The target is the DNA mimic protein DMP19 C-terminal domain-containing protein from Vibrionaceae.

Target sequence: MKELIEKHKQGDLSDSDLIYCVYEFLFSKTMRDTEFSCLSESERHLFYTLALEGQVLNGGFYQYFDSCDGDNIFHAIEGFEVIGLRSAKKIAMKTLLLFQNSSPSMNEDVRREQLQGLTVKDFGVLQTLSHEFADLESENAKLFVRFIYSLS

Starting minibinder sequence: MTKEEVIEAVNRIGEKFSDAIKDIGVDPEELLEKVKDKAEELAEQGKASLKSILFIFRTELIKGKRQRKK

Modelled complex:
């Protein structure tokens, strides 16, 4: 991580490249460890938030909740707060309202059943929130980089 | 990204993590084929990037790991 920050300071990595490389590093540490005990608290905040961003940018919040990453929605929301991604946090919290008791299941199979119960109107809401989240990408990148710098 | 760039990126990720894939017990060739298929779909939509490919790879790896628990 320290070497990546140094390369970015020297202009050898863009904001996007730095974020990709940091996520790749965190992913490599966690490939065999489902409890993420090898990550510091700050690294977990980065890992959960970047995982959400990746899924949402690829296929929206529907894809996020349909994937294993959706297990970690509450960890991602906490991570957005700690990192300072206020707008991203608000959008993520709005997605909770589509689930009974604002509580998507942490069980992937149960959560998929919840998603299948959504109306056409509910899917429209998810699509709108996904577009709003995607519009934040440049702003979010700057805040991710600032947080990454704070870890050194 | 073109389809050729996607395939190259998937192969590079597979090589970088090949030992970990085998240690987890997931078939590397089956995994990478699934990742290529999904990454090519994103490329057709103009959405493919190194970041999106890595997220697809991670998602498919976790699915494979969970299936082996049975």
């Amino acid at each position: 991580m320290k070497e990546l920050i140094e390369k970015h300071k020297q202009g050898d990595l863009s904001d996007s490249d730095l974020i990709y490389c940091v996520y790749e590093f965190l992913f490599s540490k966690t490939m065999r460890d489902t409890e993420f005990s090898c990550l510091s608290e700050s690294e977990r905040h980065l890992f959960y938030t970047l995982a959400l961003e990746g899924q949402v940018l690829n296929g929206g919040f529907y894809q996020y909740f349909d994937s294993c990453d959706g297990d970690n929605i509450f960890h991602a929301i906490e991570g957005f707060e700690v990192i300072g991604l206020r707008s991203a946090k608000k959008i993520a919290m709005k997605t909770l309202l589509l689930f009974q008791n604002s509580s998507p299941s942490m069980n992937e199979d149960v959560r998929r059943e919840q998603l299948q119960g959504l109306t056409v109107k509910d899917f429209g809401v998810l699509q709108t929130l996904s577009h709003e989240f995607a519009d934040l990408e440049s702003e979010n990148a700057k805040l991710f980089v600032r947080f990454i710098y704070s870890l050194s | 990204m073109t389809k050729e760039e996607v395939i190259e990126a998937v192969n590079r990720i597979g090589e970088k993590f090949s030992d970990a894939i085998k240690d987890i017990g997931v078939d590397p060739e089956e995994l990478l084929e699934k990742v290529k298929d999904k990454a090519e779909e994103l490329a057709e939509q103009g959405k493919a990037s190194l970041k999106s490919i890595l997220f697809i790879f991670r998602t498919e790896l976790i699915k494979g790991k969970r299936q082996r628990k049975k």

All structures and binding outcomes here are computed predictions, not measurements.

The first design puts I24V+L54H into the starting binder, our initial template. I24 rests on target M31, while L54, on helix 3, sits among target Y20, Y23, E24 and F27. The pair weakens predicted affinity, and no reliable bound pose emerges. A polar histidine probably suits that largely aromatic patch poorly, though the shorter valine may contribute.

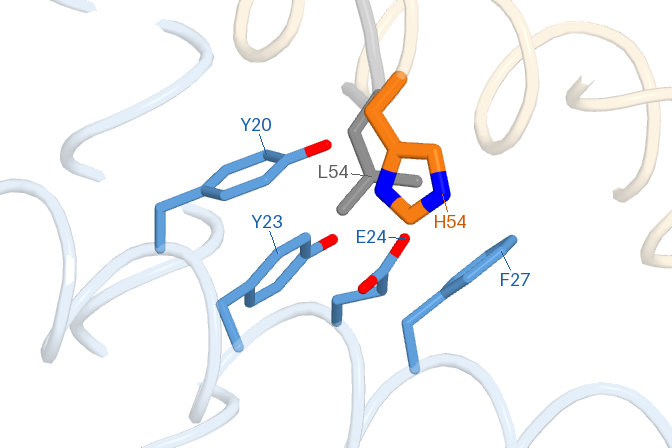
L54H, with the old side chain in gray, the new one in orange, and target Y20, Y23, E24 and F27 in blue. Each close-up shows one of several predicted models, with close polar atoms joined by dashes; the description keeps to bonds found in a majority of the models.

Next is F17I+K63F. F17, on helix 1, lies against target F27, S28 and M31; K63 has no steady partner. Carrying both mutations, the binder forms a far weaker predicted interaction than the template and cannot be placed with confidence. I suspect the loss of the ring at 17, but this design does not separate the two changes.

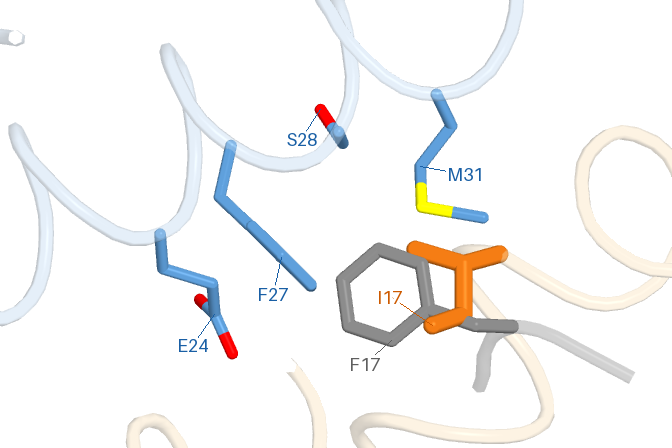
F17I beside target E24, F27, S28 and M31.

T59K+I62K changes two helix 3 residues: T59 hydrogen-bonds to target Q55, and I62 touches target C68. The computed verdict is impaired binding, with no dependable pose to inspect. Long, charged lysines may be poor substitutes for a short hydrogen-bonding group and a compact hydrophobic one, even on an acidic target.

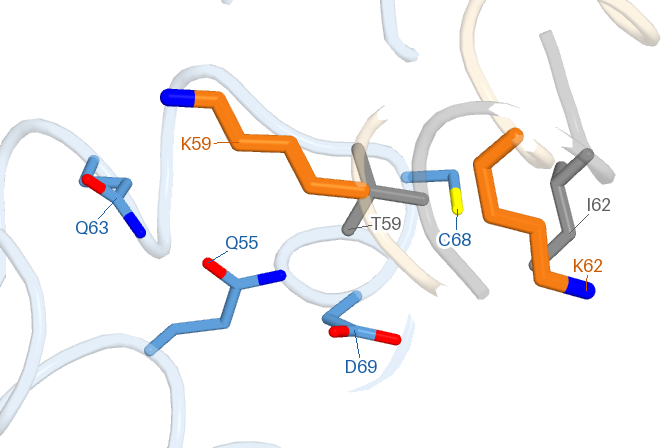
T59K+I62K near target Q55, Q63, C68 and D69.

D23Q+R58F replaces two charged residues. D23 forms a salt bridge with target R32. R58 forms one with target D69, and also hydrogen-bonds to the target's Y23 and leans on its F27 and F47. With these mutations, the modelled binder falls far short of the template, and its placement is uncertain. Phenylalanine could offer packing, but neither of arginine's polar interactions, which may explain part of the loss.

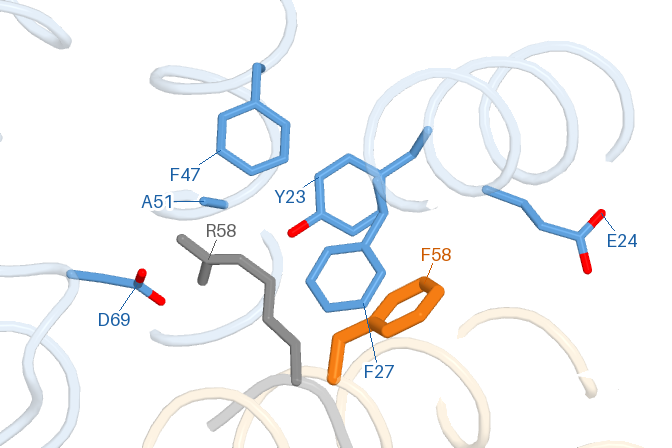
R58F among target Y23, E24, F27, F47, A51 and D69.

F57L alters a helix 3 ring that contacts target F27 and M31. The modelled complex suggests essentially unchanged binding, so the template keeps F57. Leucine holds on to target F27 but loses M31, while binder K51 picks up target Y20. Apparently a smaller hydrophobic side chain is enough here.

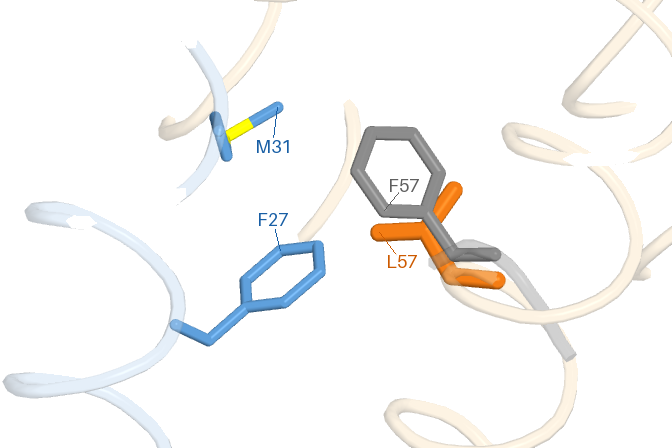
F57L next to target F27 and M31.

R58Q changes only the arginine that reaches target Y23, F27, F47 and D69. This binder is predicted to bind more loosely, and it has no well-defined pose. Glutamine can hydrogen-bond but is shorter and neutral, so arginine's reach and charge likely matter, consistent with the design containing R58F.

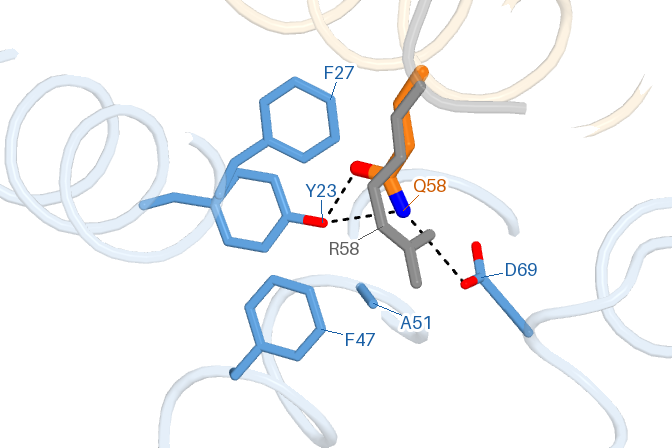
R58Q with target Y23, F27, F47, A51 and D69.

F17Y+F57P swaps both phenylalanines that meet target F27 and M31, with F17 also touching target S28. Predicted affinity drops sharply, leaving no trustworthy contacts to read. Proline lacks the backbone NH a helix needs and may distort helix 3; the added hydroxyl at 17 could also fit badly.

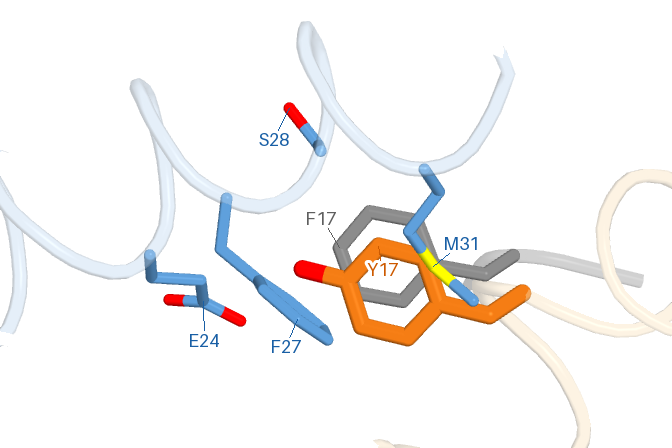
F17Y facing target E24, F27, S28 and M31.

F55E puts an acid on helix 3 where a ring lies against target Y23, L50, A51 and G54. Carrying it, the binder forms a far stronger predicted interaction and becomes the new template. E55 hydrogen-bonds to target Y23 and Q55 and nestles against G54 and Q55. Binder K51 now contacts target Y23 and L50 and hydrogen-bonds to the latter's backbone, although binder R66 loses its salt bridge to target D71.

My reading is that glutamate satisfies polar groups that phenylalanine cannot, while making room for K51. Those gains seem to outweigh having the negative charge of target D69 close by.

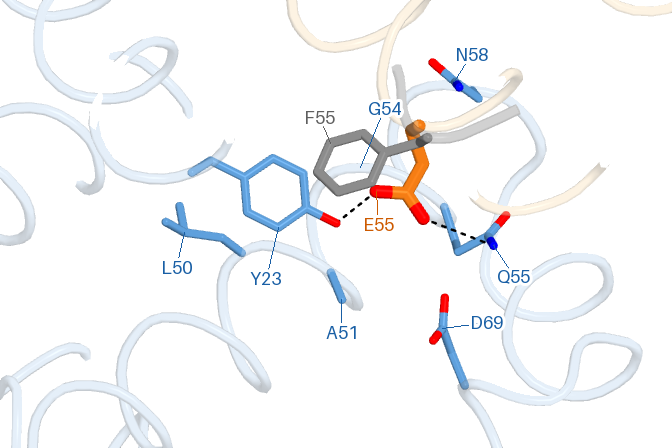
F55E amid target Y23, L50, A51, G54, Q55, N58 and D69.

In E15S+K51S, E15 has no lasting target contact, whereas K51 engages target Y23 and L50 and forms a salt bridge with E53. The verdict for predicted binding is impairment. S15 stays out of contact, and S51 only grazes target Y20. Serine is probably too short to maintain the lysine's network, making K51S the likelier cause.

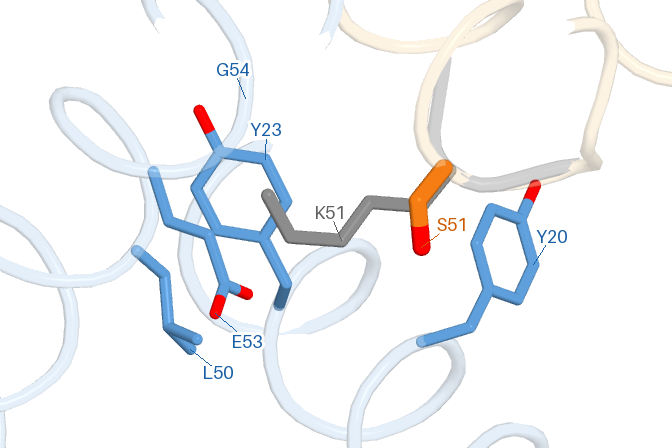
K51S near target Y20, Y23, L50, E53 and G54.

L42H+R58Q combines a change on helix 2, where L42 touches target N58, with replacement of the arginine that pairs with target D69. With both in place, the binder is expected to underperform the template by a wide margin, and its pose is unresolved. R58Q is already unfavorable alone on the starting template, so the share due to L42H is unclear.

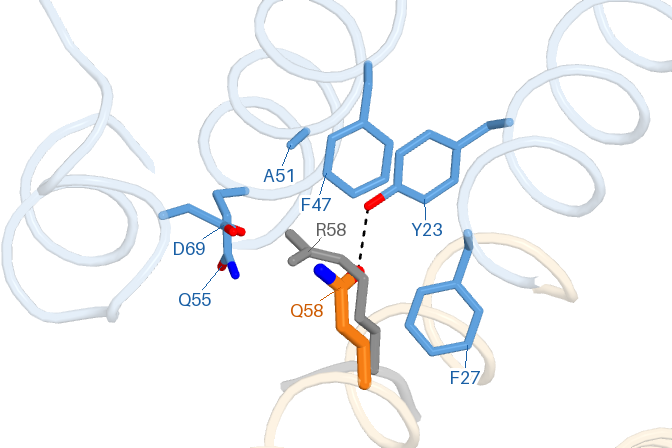
R58Q alongside target Y23, F27, F47, A51, Q55 and D69.

F17L replaces the ring that, in this template, contacts target E24, F27, S28 and M31. The modelling suggests much looser binding and gives no convincing bound arrangement. As a single mutation, this is direct evidence about position 17: hydrophobicity alone seems insufficient, and the broad, flat ring probably supplies a fit that leucine cannot.

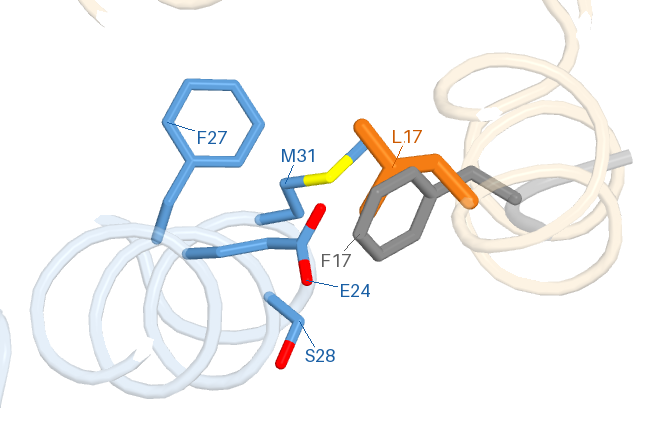
F17L against target E24, F27, S28 and M31.

F17L+L54K takes that same mutation and also replaces the leucine seated among target Y20, Y23, E24 and F27. The design is predicted to bind far more loosely, again without a reliable pose. Burying a lysine could be costly, but F17L alone is enough to account for the result.

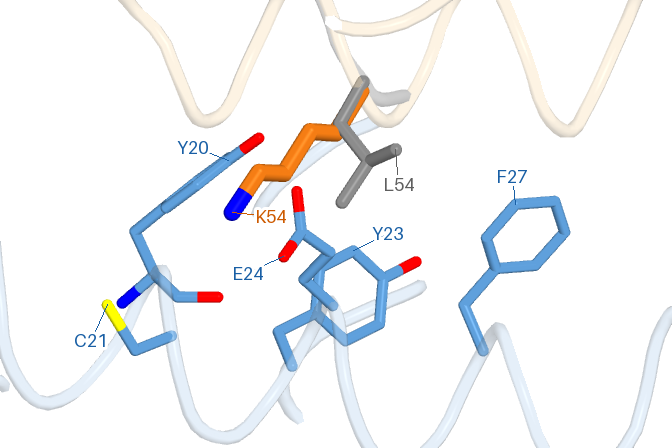
L54K, laid onto the template's pose, with target Y20, C21, Y23, E24 and F27.

L42A+R66Q changes the leucine touching target N58 and the arginine paired with target E108. Computed affinity is much weaker. A42 just brushes target N58, which binder I56 now contacts, and Q66 has no steady partner. Binder K51 also loses its packing on target Y23 and L50 and its backbone hydrogen bond. Trimming L42 may shift how the binder sits, though the lost salt bridge could contribute.

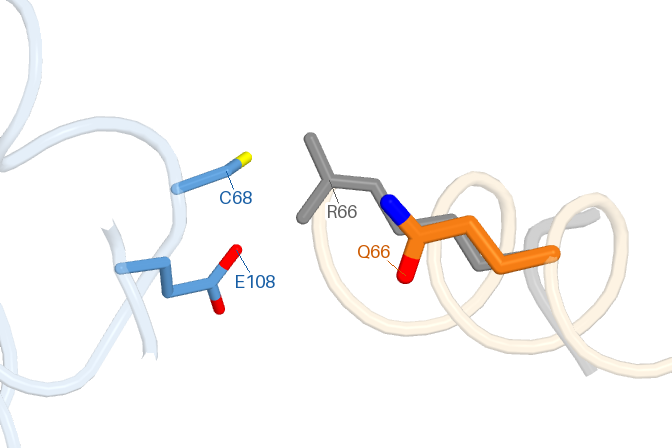
R66Q near target C68 and E108.

K51R+L61Y involves two helix 3 positions: K51 engages target Y23, L50 and E53, while L61 only skims target F27 and M31. Carrying the pair, the binder forms a stronger predicted interaction, so both join F55E in the template. R51 keeps all the lysine's interactions, Y61 settles against target F27 and M31, and E55 adds packing on target Y23. Meanwhile, binder D23 loses its salt bridge to target R32, and binder L54 loses touch with target F27. Fuller coverage by the tyrosine ring is a plausible explanation, but neither mutation is tested alone.

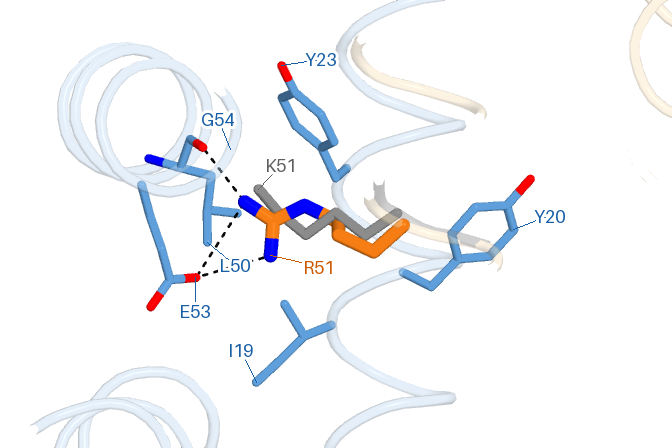
K51R among target I19, Y20, Y23, L50, E53 and G54.

L50P changes the binder's own L50, which rests on target Y20. The predicted verdict is no real change, and the template stays. Proline still meets target Y20, although binder R51 loses its packing against target L50. This position is near the start of helix 3, where proline is usually easier to accommodate, which may explain the tolerance.

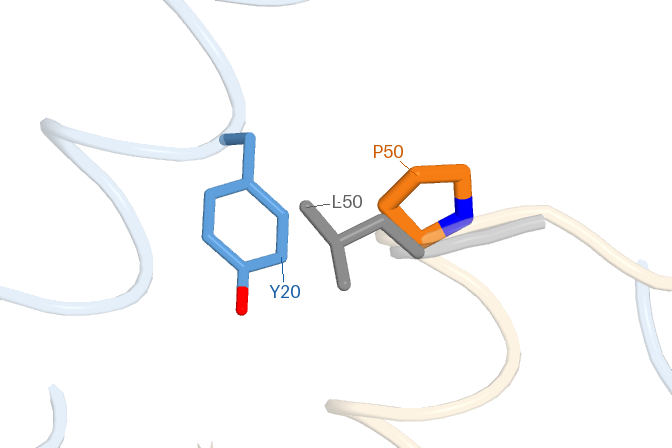
L50P beside target Y20.

I24L alters a helix 1 residue that no longer has a steady target contact. With it in place, the modelled binder appears to match the template, and the mutation is not kept. L24 likewise stays clear of the target, probably explaining the indifference; binder L54 regains target F27 without evident benefit.

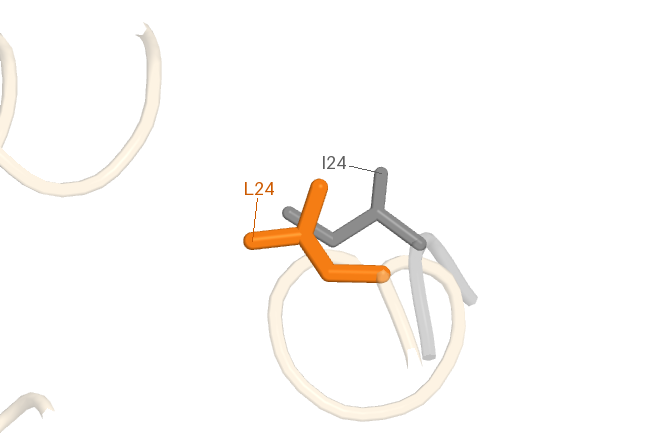
I24L, with no target residue close enough to draw.

D19E lengthens a helix 1 acid that has no regular partner on the target. The modelled complex suggests about the same binding, so D19 stays. E19 finds no partner either, and binder L54 again picks up target F27. A conservative swap outside the interface presumably has little to act on.

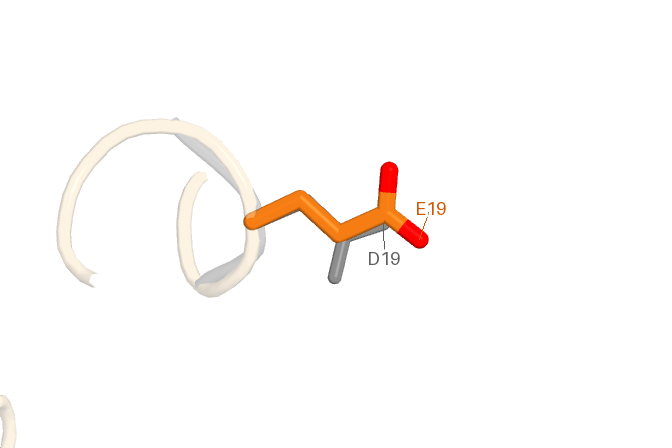
D19E, with no target residue within drawing range.

R66M replaces the arginine that forms a salt bridge with target E108. This binder is predicted to bind much like the template, which is retained. M66 makes no steady contact, so the bridge seems dispensable. That points toward L42A in the earlier L42A+R66Q result, although both the template and the replacement at 66 differ.

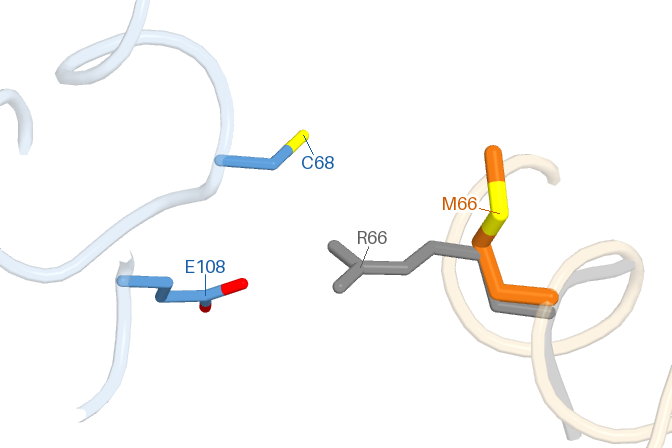
R66M by target C68 and E108.

The best design overall carries K51R+F55E+L61Y. It has a confidently modelled interface and is predicted to bind far better than the start.

Final sequence: MTKEEVIEAVNRIGEKFSDAIKDIGVDPEELLEKVKDKAEELAEQGKASLRSILEIFRTEYIKGKRQRKK

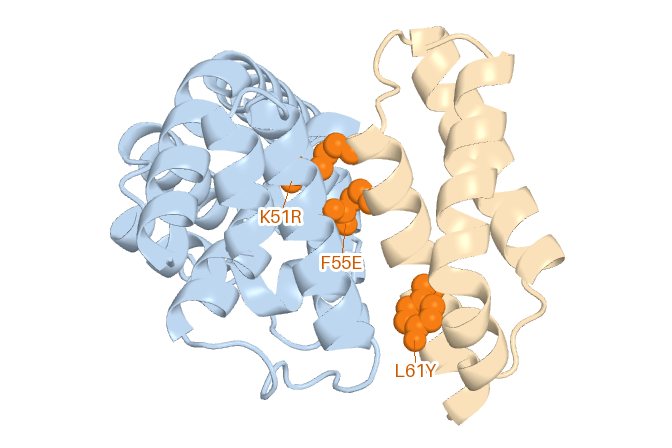
The whole final complex, with the target pale blue, the binder pale orange, and side chains that differ from the start as orange spheres.

For this target, the predictions favor a binder whose helix 3 combines hydrophobic packing with well-placed polar groups, supported by helix 1. Around target F27 and M31, they favor phenylalanine at binder position 17 and a hydrophobic residue at 57, where leucine also serves. Tyrosine at 61 covers the same patch, though its benefit is seen only together with R51. Leucine at 54, against target Y20 and Y23, and at 42, against target N58, are sensible to keep, with the caveat that both are changed only in pairs.

On the polar side, the clearest preference is glutamate over phenylalanine at binder 55, beside target Y23 and Q55. The predictions also favor a long, positive side chain at 51, reaching target E53 and the L50 backbone, and arginine at 58, linking target Y23 and D69. Binder positions 19, 24, 50 and 66 tolerate the single mutations tried there.

What they advise against is replacing binder F17, even with leucine, or trading R58 for a neutral residue. Paired mutations add more tentative warnings about shortening position 51, making 54 polar, placing lysines at 59 and 62, and putting proline in the middle of helix 3.